Substitutions in a nanobody against an NfeD-like domain protein

The target is an NfeD-like C-terminal domain-containing protein from Pseudonocardiaceae.

Target sequence: MRAVDRSGAPDDPADPPVREPGRPRRTGAAEQATVHTMHADGSVTLLSDGGVLFDAGAAAVAEGGWRALRPGQRVTVLRRGRVVVAVVHPV

Starting nanobody, numbered sequentially along the chain: QVQLVESGGGLVQPGGRLRLSCAASGFTIRIHLDQWYRQSPGTERELVAAINGGGSYIDYGDSVKGRFTISRDNAKTTVYLEMNSLKPEDTATYYCSAISGIDEYWGRGTQVTVSS

Every structure and every effect on binding described here is predicted, with outcomes resting on a computed interface score rather than an experiment.

The first mutant carries I102P in the nanobody's CDR3 loop, where isoleucine touches target R26, A30 and V91 and shares a backbone hydrogen bond with target T27. It is inferior by the score and is dropped. Proline keeps all of these contacts except A30, so leaving that small nonpolar patch uncovered may be the cost.

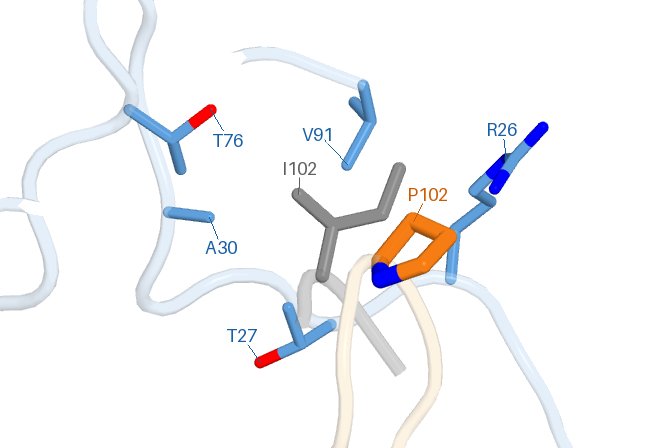
I102P near target R26, T27, A30 and V91, with the old side chain gray, the new one orange and target residues blue. Each close-up shows one of several predicted models, with close polar atoms joined by dashes; the description keeps to bonds found in a majority of the models.

Next door, D103L replaces an aspartate lying against target P24. This mutant is superior by the score and becomes the best design so far. Leucine touches the same proline, whose nonpolar ring probably suits a hydrocarbon better than a charged group that prefers water.

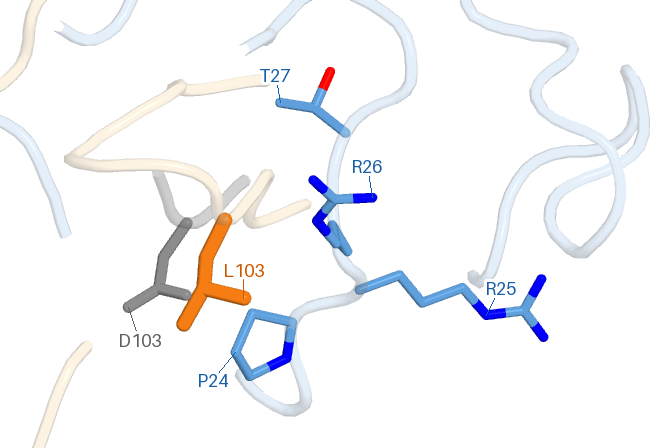
D103L beside target P24, R25, R26 and T27.

In CDR2, N52S shortens an asparagine that hydrogen-bonds to target E63 and to the backbone of target V85. By the score it is superior, and it is kept alongside D103L. Serine gives up V85 but holds E63, while binder S56 gains backbone and side-chain hydrogen bonds to that glutamate. The smaller residue may let the loop settle around the carboxylate.

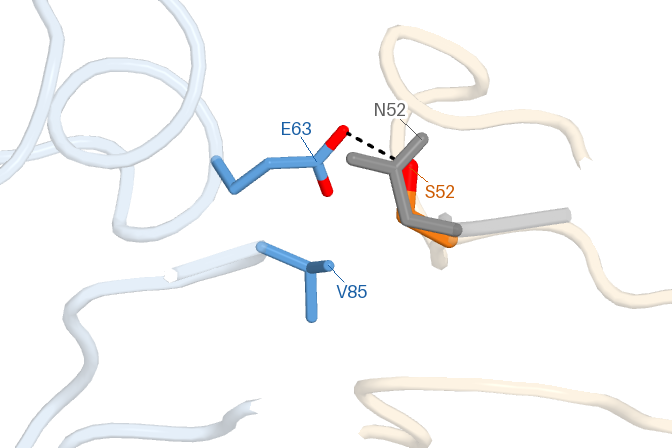
N52S with target E63 and V85.

G101P changes a CDR3 glycine that only grazes target A30, T76 and V91. The result is inferior by the score. Proline reaches target V88, but the nanobody shifts: its H32 gains target E63, while its S52 loses E63 and its Y37 loses a hydrogen bond to target R80. Stiffening this position alone seems to disturb the fit elsewhere.

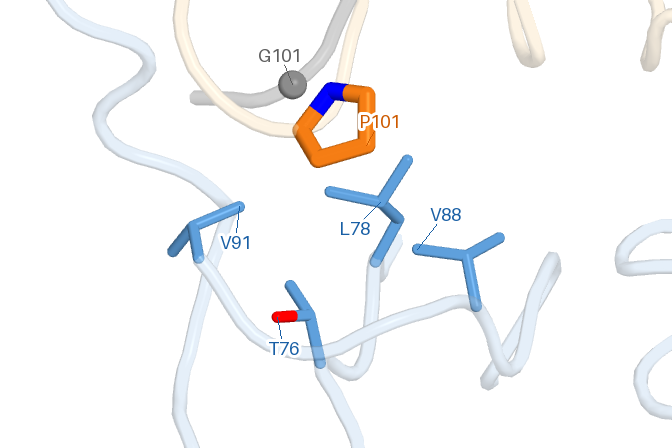
G101P among target T76, L78, V88 and V91.

I29S/I102P changes a CDR1 isoleucine with no lasting target contact and the CDR3 isoleucine beside target R26, A30 and V91. The pair is inferior by the score. S29 makes no steady contact either, and P102 retains target T27 and V91 but loses R26 and A30. New framework contacts with target P13 and A14 apparently fail to make up for that packing.

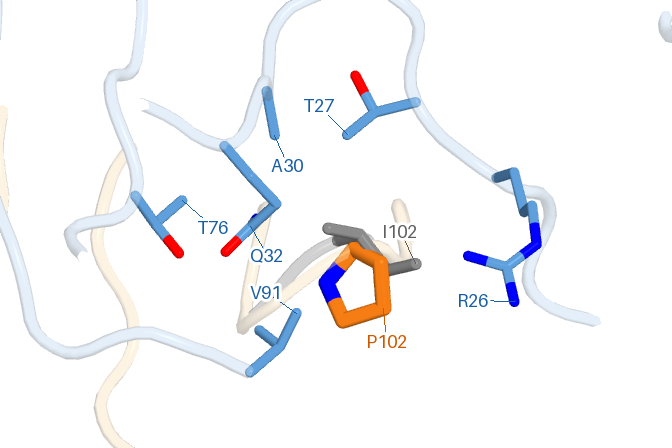
I102P with target R26, T27, A30, Q32 and V91.

G54P/G101K replaces two glycines, the first bonded through its backbone to target E63, the second skimming target A30, T76 and V91. This mutant is far inferior by the score. K101 bonds to the backbone of target P90, P54 merely rests against E63, and binder S52 and S56 each lose a bond to E63. Proline has no backbone NH to donate, a plausible cause, although the lysine may contribute.

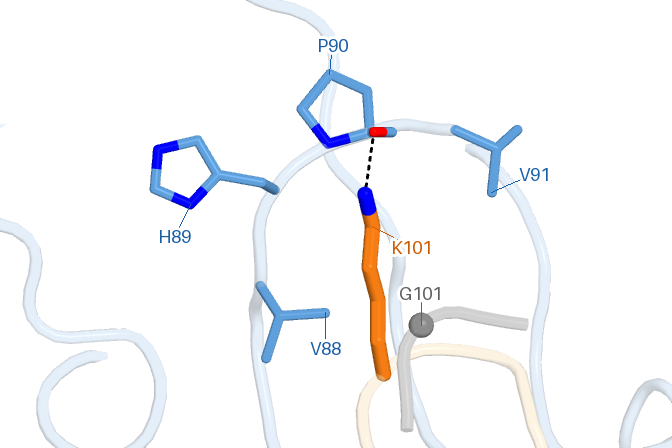
G101K near target V88, H89, P90 and V91.

G54F/G55H alters adjacent CDR2 glycines whose backbones both hydrogen-bond to target E63. By the score, it is inferior to the best design so far. F54 keeps its bond and adds contact with target A62, but H55 hardly reaches E63. Bulky side chains may hinder a turn that glycine adopts easily.

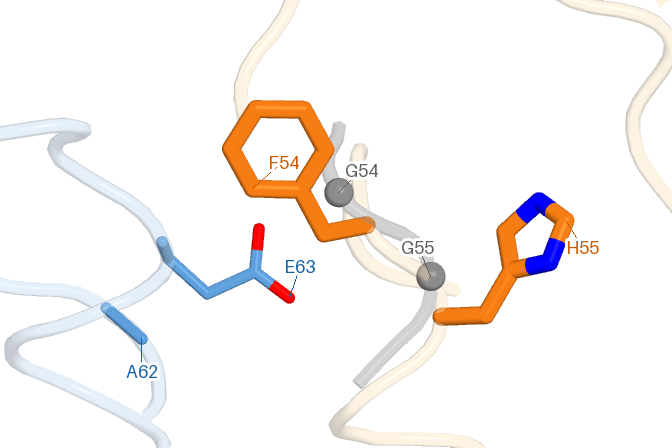
G54F/G55H beside target A62 and E63.

Y57K exchanges a CDR2 tyrosine that lies across target R80, V83 and V85. The mutant is far inferior by the score, and no reliable bound arrangement is predicted. Lysine probably fails to replace the ring's broad surface against the valines, and it brings a positive charge near the arginine.

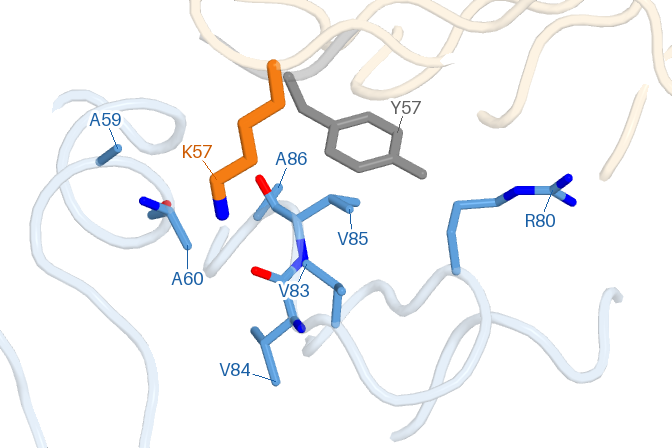
Y57K laid onto the earlier design's pose, near target R80, V83 and V85.

G101P/I102P replaces both the glycine that grazes target A30, T76 and V91 and the isoleucine that touches target R26, A30 and V91. The combination is superior by the score and joins D103L and N52S. P101 now covers target A30 and T76, and P102 keeps T27 and V91. Binder E104 gains contacts with target R25 and T27, though binder Q35 loses its bond to target R80. Each proline was unfavorable alone, so the pair probably sets a loop shape that neither produces separately.

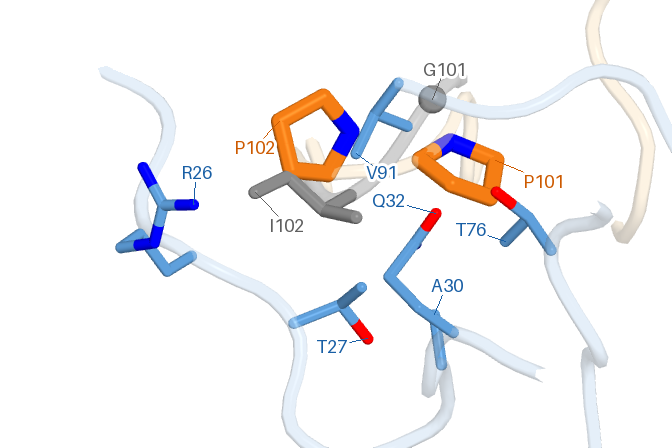
G101P/I102P with target T27, A30, T76 and V91.

S52I/G55F/P101T/L103I changes two residues hydrogen-bonded to target E63, the proline on target A30 and T76, and the leucine on target P24. It proves far inferior by the score. T101 and I103 keep those partners, but I52 and F55 make no hydrogen bond to E63, and binder S56 loses its backbone bond there. The contacts point toward CDR2 as the problem, though no substitution is isolated.

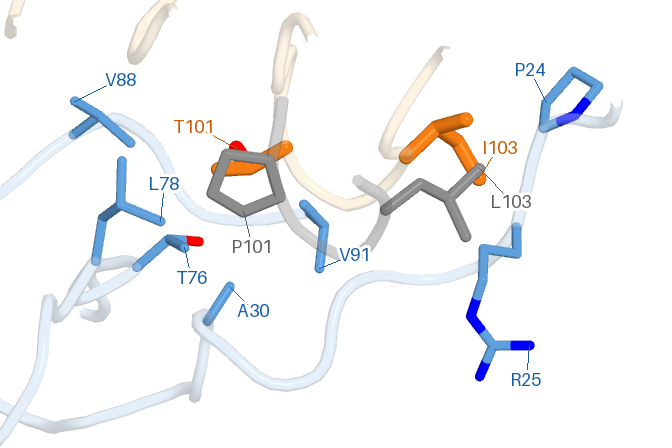
P101T and L103I with target P24, R25, A30 and T76.

In L33P/Q35R/S52N/G54R, the original leucine touches target L78 and R80, the glutamine brushes R80, and the serine and glycine bond to target E63. By the score this mutant is far inferior. The prediction cannot place it with confidence, so there are no new contacts to interpret. Repulsion between binder R35 and target R80, or backbone strain from proline, are possible causes.

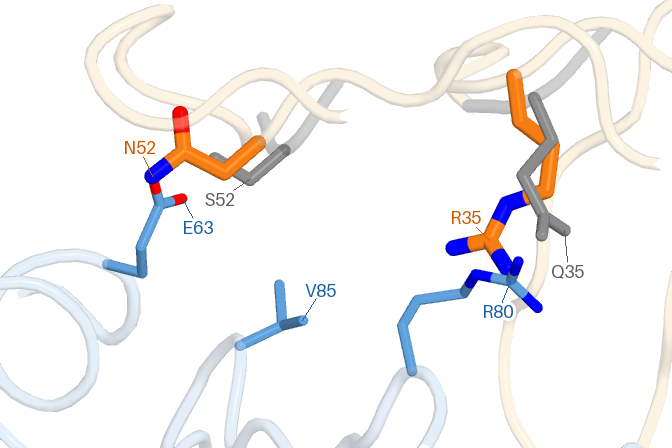
Q35R and S52N laid onto the earlier design's pose, with target E63, R80 and V85.

E104L replaces a CDR3 glutamate that lies against target R25 and T27, pairing backbones with the first and hydrogen-bonding to the second. This single substitution is far inferior by the score and leaves no dependable model of the complex. Leucine's side chain can neither accept a hydrogen bond nor complement this arginine-rich loop, which may explain why a change that helped at binder position 103 hurts here.

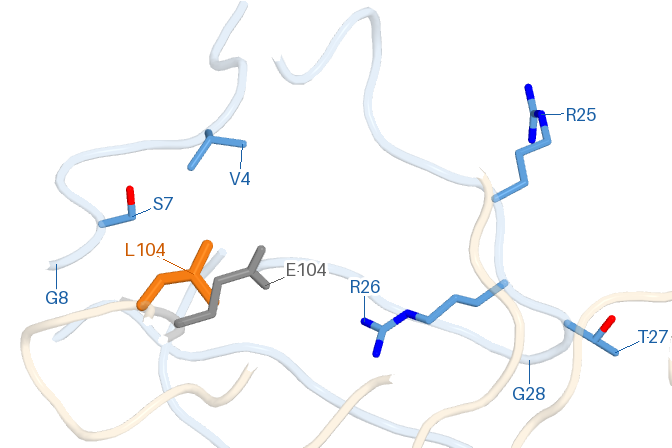
E104L near target R25, R26, T27 and G28.

G53R/I99S changes a glycine at the fringe of target E63 and a CDR3 isoleucine seated on target T27 and L78. The outcome is far inferior by the score. R53 hardly engages E63 despite its opposite charge, and S99 retains only a faint contact with L78. Lost nonpolar packing is a likely cost, but the arginine could share the blame.

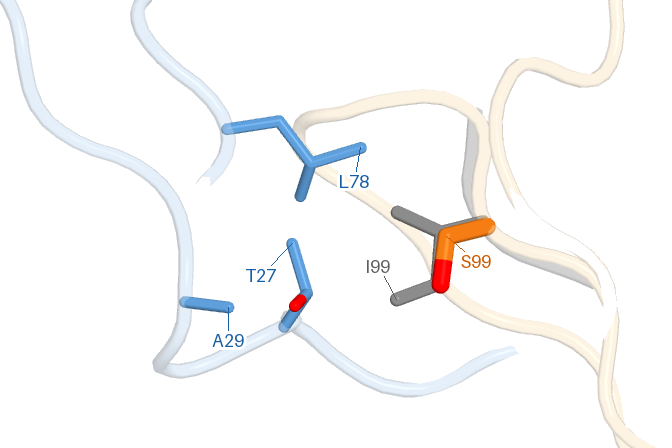
I99S with target T27, A29 and L78.

L33H/G53R alters the same glycine near target E63, together with the leucine against target L78 and R80. It too is far inferior by the score. H33 keeps R80 but loses L78, binder L47 leaves R80, and R53 again does little with E63. A polar ring may suit this spot poorly, although G53R, common to both mutants, remains a suspect.

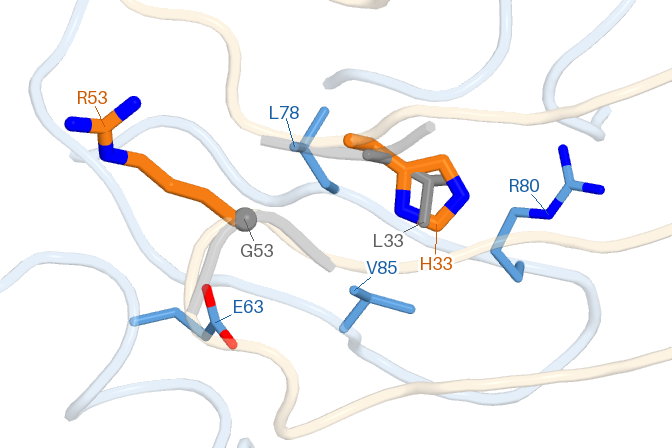
L33H/G53R with target E63, L78, R80 and V85.

S56D replaces a serine that bonds to target E63 through both backbone and side chain. The mutant is about level by the score, so serine stays. Aspartate rests on target A59 instead, perhaps repelled by E63, and binder S52 and G55 also lose their bonds to that glutamate. Binder H32 gains one, which may compensate.

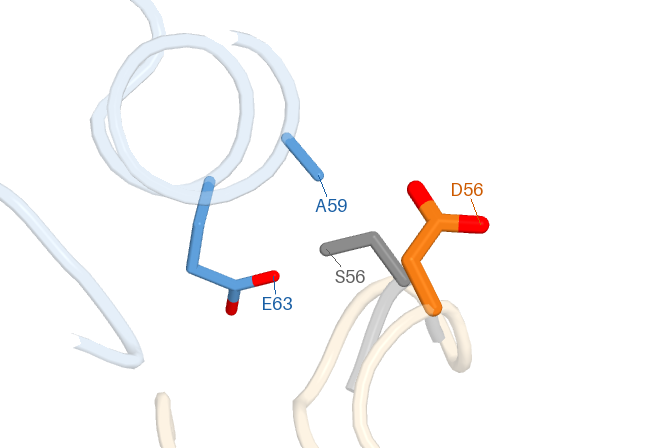
S56D with target A59 and E63.

I29S/H32F/D34T/G53L changes two CDR1 residues without steady target contacts, I29 and D34, plus the histidine on target V88 and the glycine grazing target E63. This mutant is superior by the score, and all four substitutions are kept. F32 touches target V88 and H89, the L53 backbone bonds to E63, and binder Q35 regains its bond to target R80, while S29 and T34 remain unengaged. Broader aromatic packing and the added bonds could explain the gain, but no single substitution can take the credit.

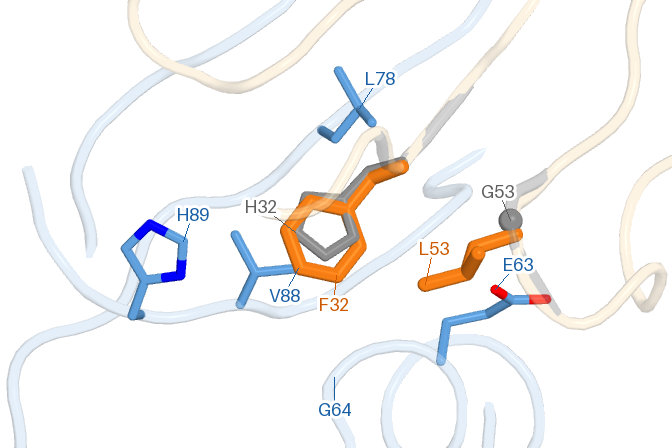
H32F and G53L with target E63, L78, V88 and H89.

The overall best design carries I29S/H32F/D34T/N52S/G53L/G101P/I102P/D103L and is far superior by the score to the starting nanobody, with a confidently predicted interface.

Final sequence: QVQLVESGGGLVQPGGRLRLSCAASGFTSRIFLTQWYRQSPGTERELVAAISLGGSYIDYGDSVKGRFTISRDNAKTTVYLEMNSLKPEDTATYYCSAISPPLEYWGRGTQVTVSS

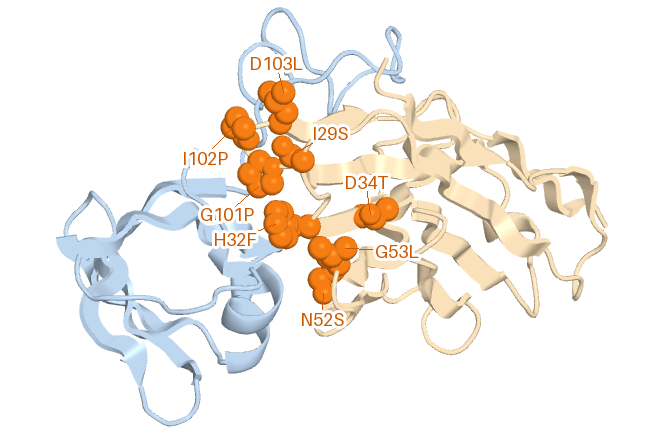
The final complex, with the target pale blue, the binder pale orange and side chains that differ from the start as orange spheres.

The predictions favor a binder that surrounds target E63 with hydrogen-bond donors from CDR2. That means serine at binder position 52 and backbone NH groups along 53 to 56, with glycines retained at 54 and 55. Position 56 tolerates aspartate, and 53 accommodates leucine. Around target L78, R80, V83, V85 and V88, they favor aromatic or aliphatic side chains, supplied by binder F32, L33, Y57 and I99.

Along target P24 to T27, the predictions favor a CDR3 that pairs backbone to backbone, with nonpolar leucine at binder position 103, glutamate at 104, and prolines at 101 and 102 together. They argue against either proline alone, lysine at 57 and leucine at 104. With less certainty, because these came in combinations, they also discourage proline at 54, bulky residues at 54 and 55, arginine at 53, and polar replacements at 33 and 99.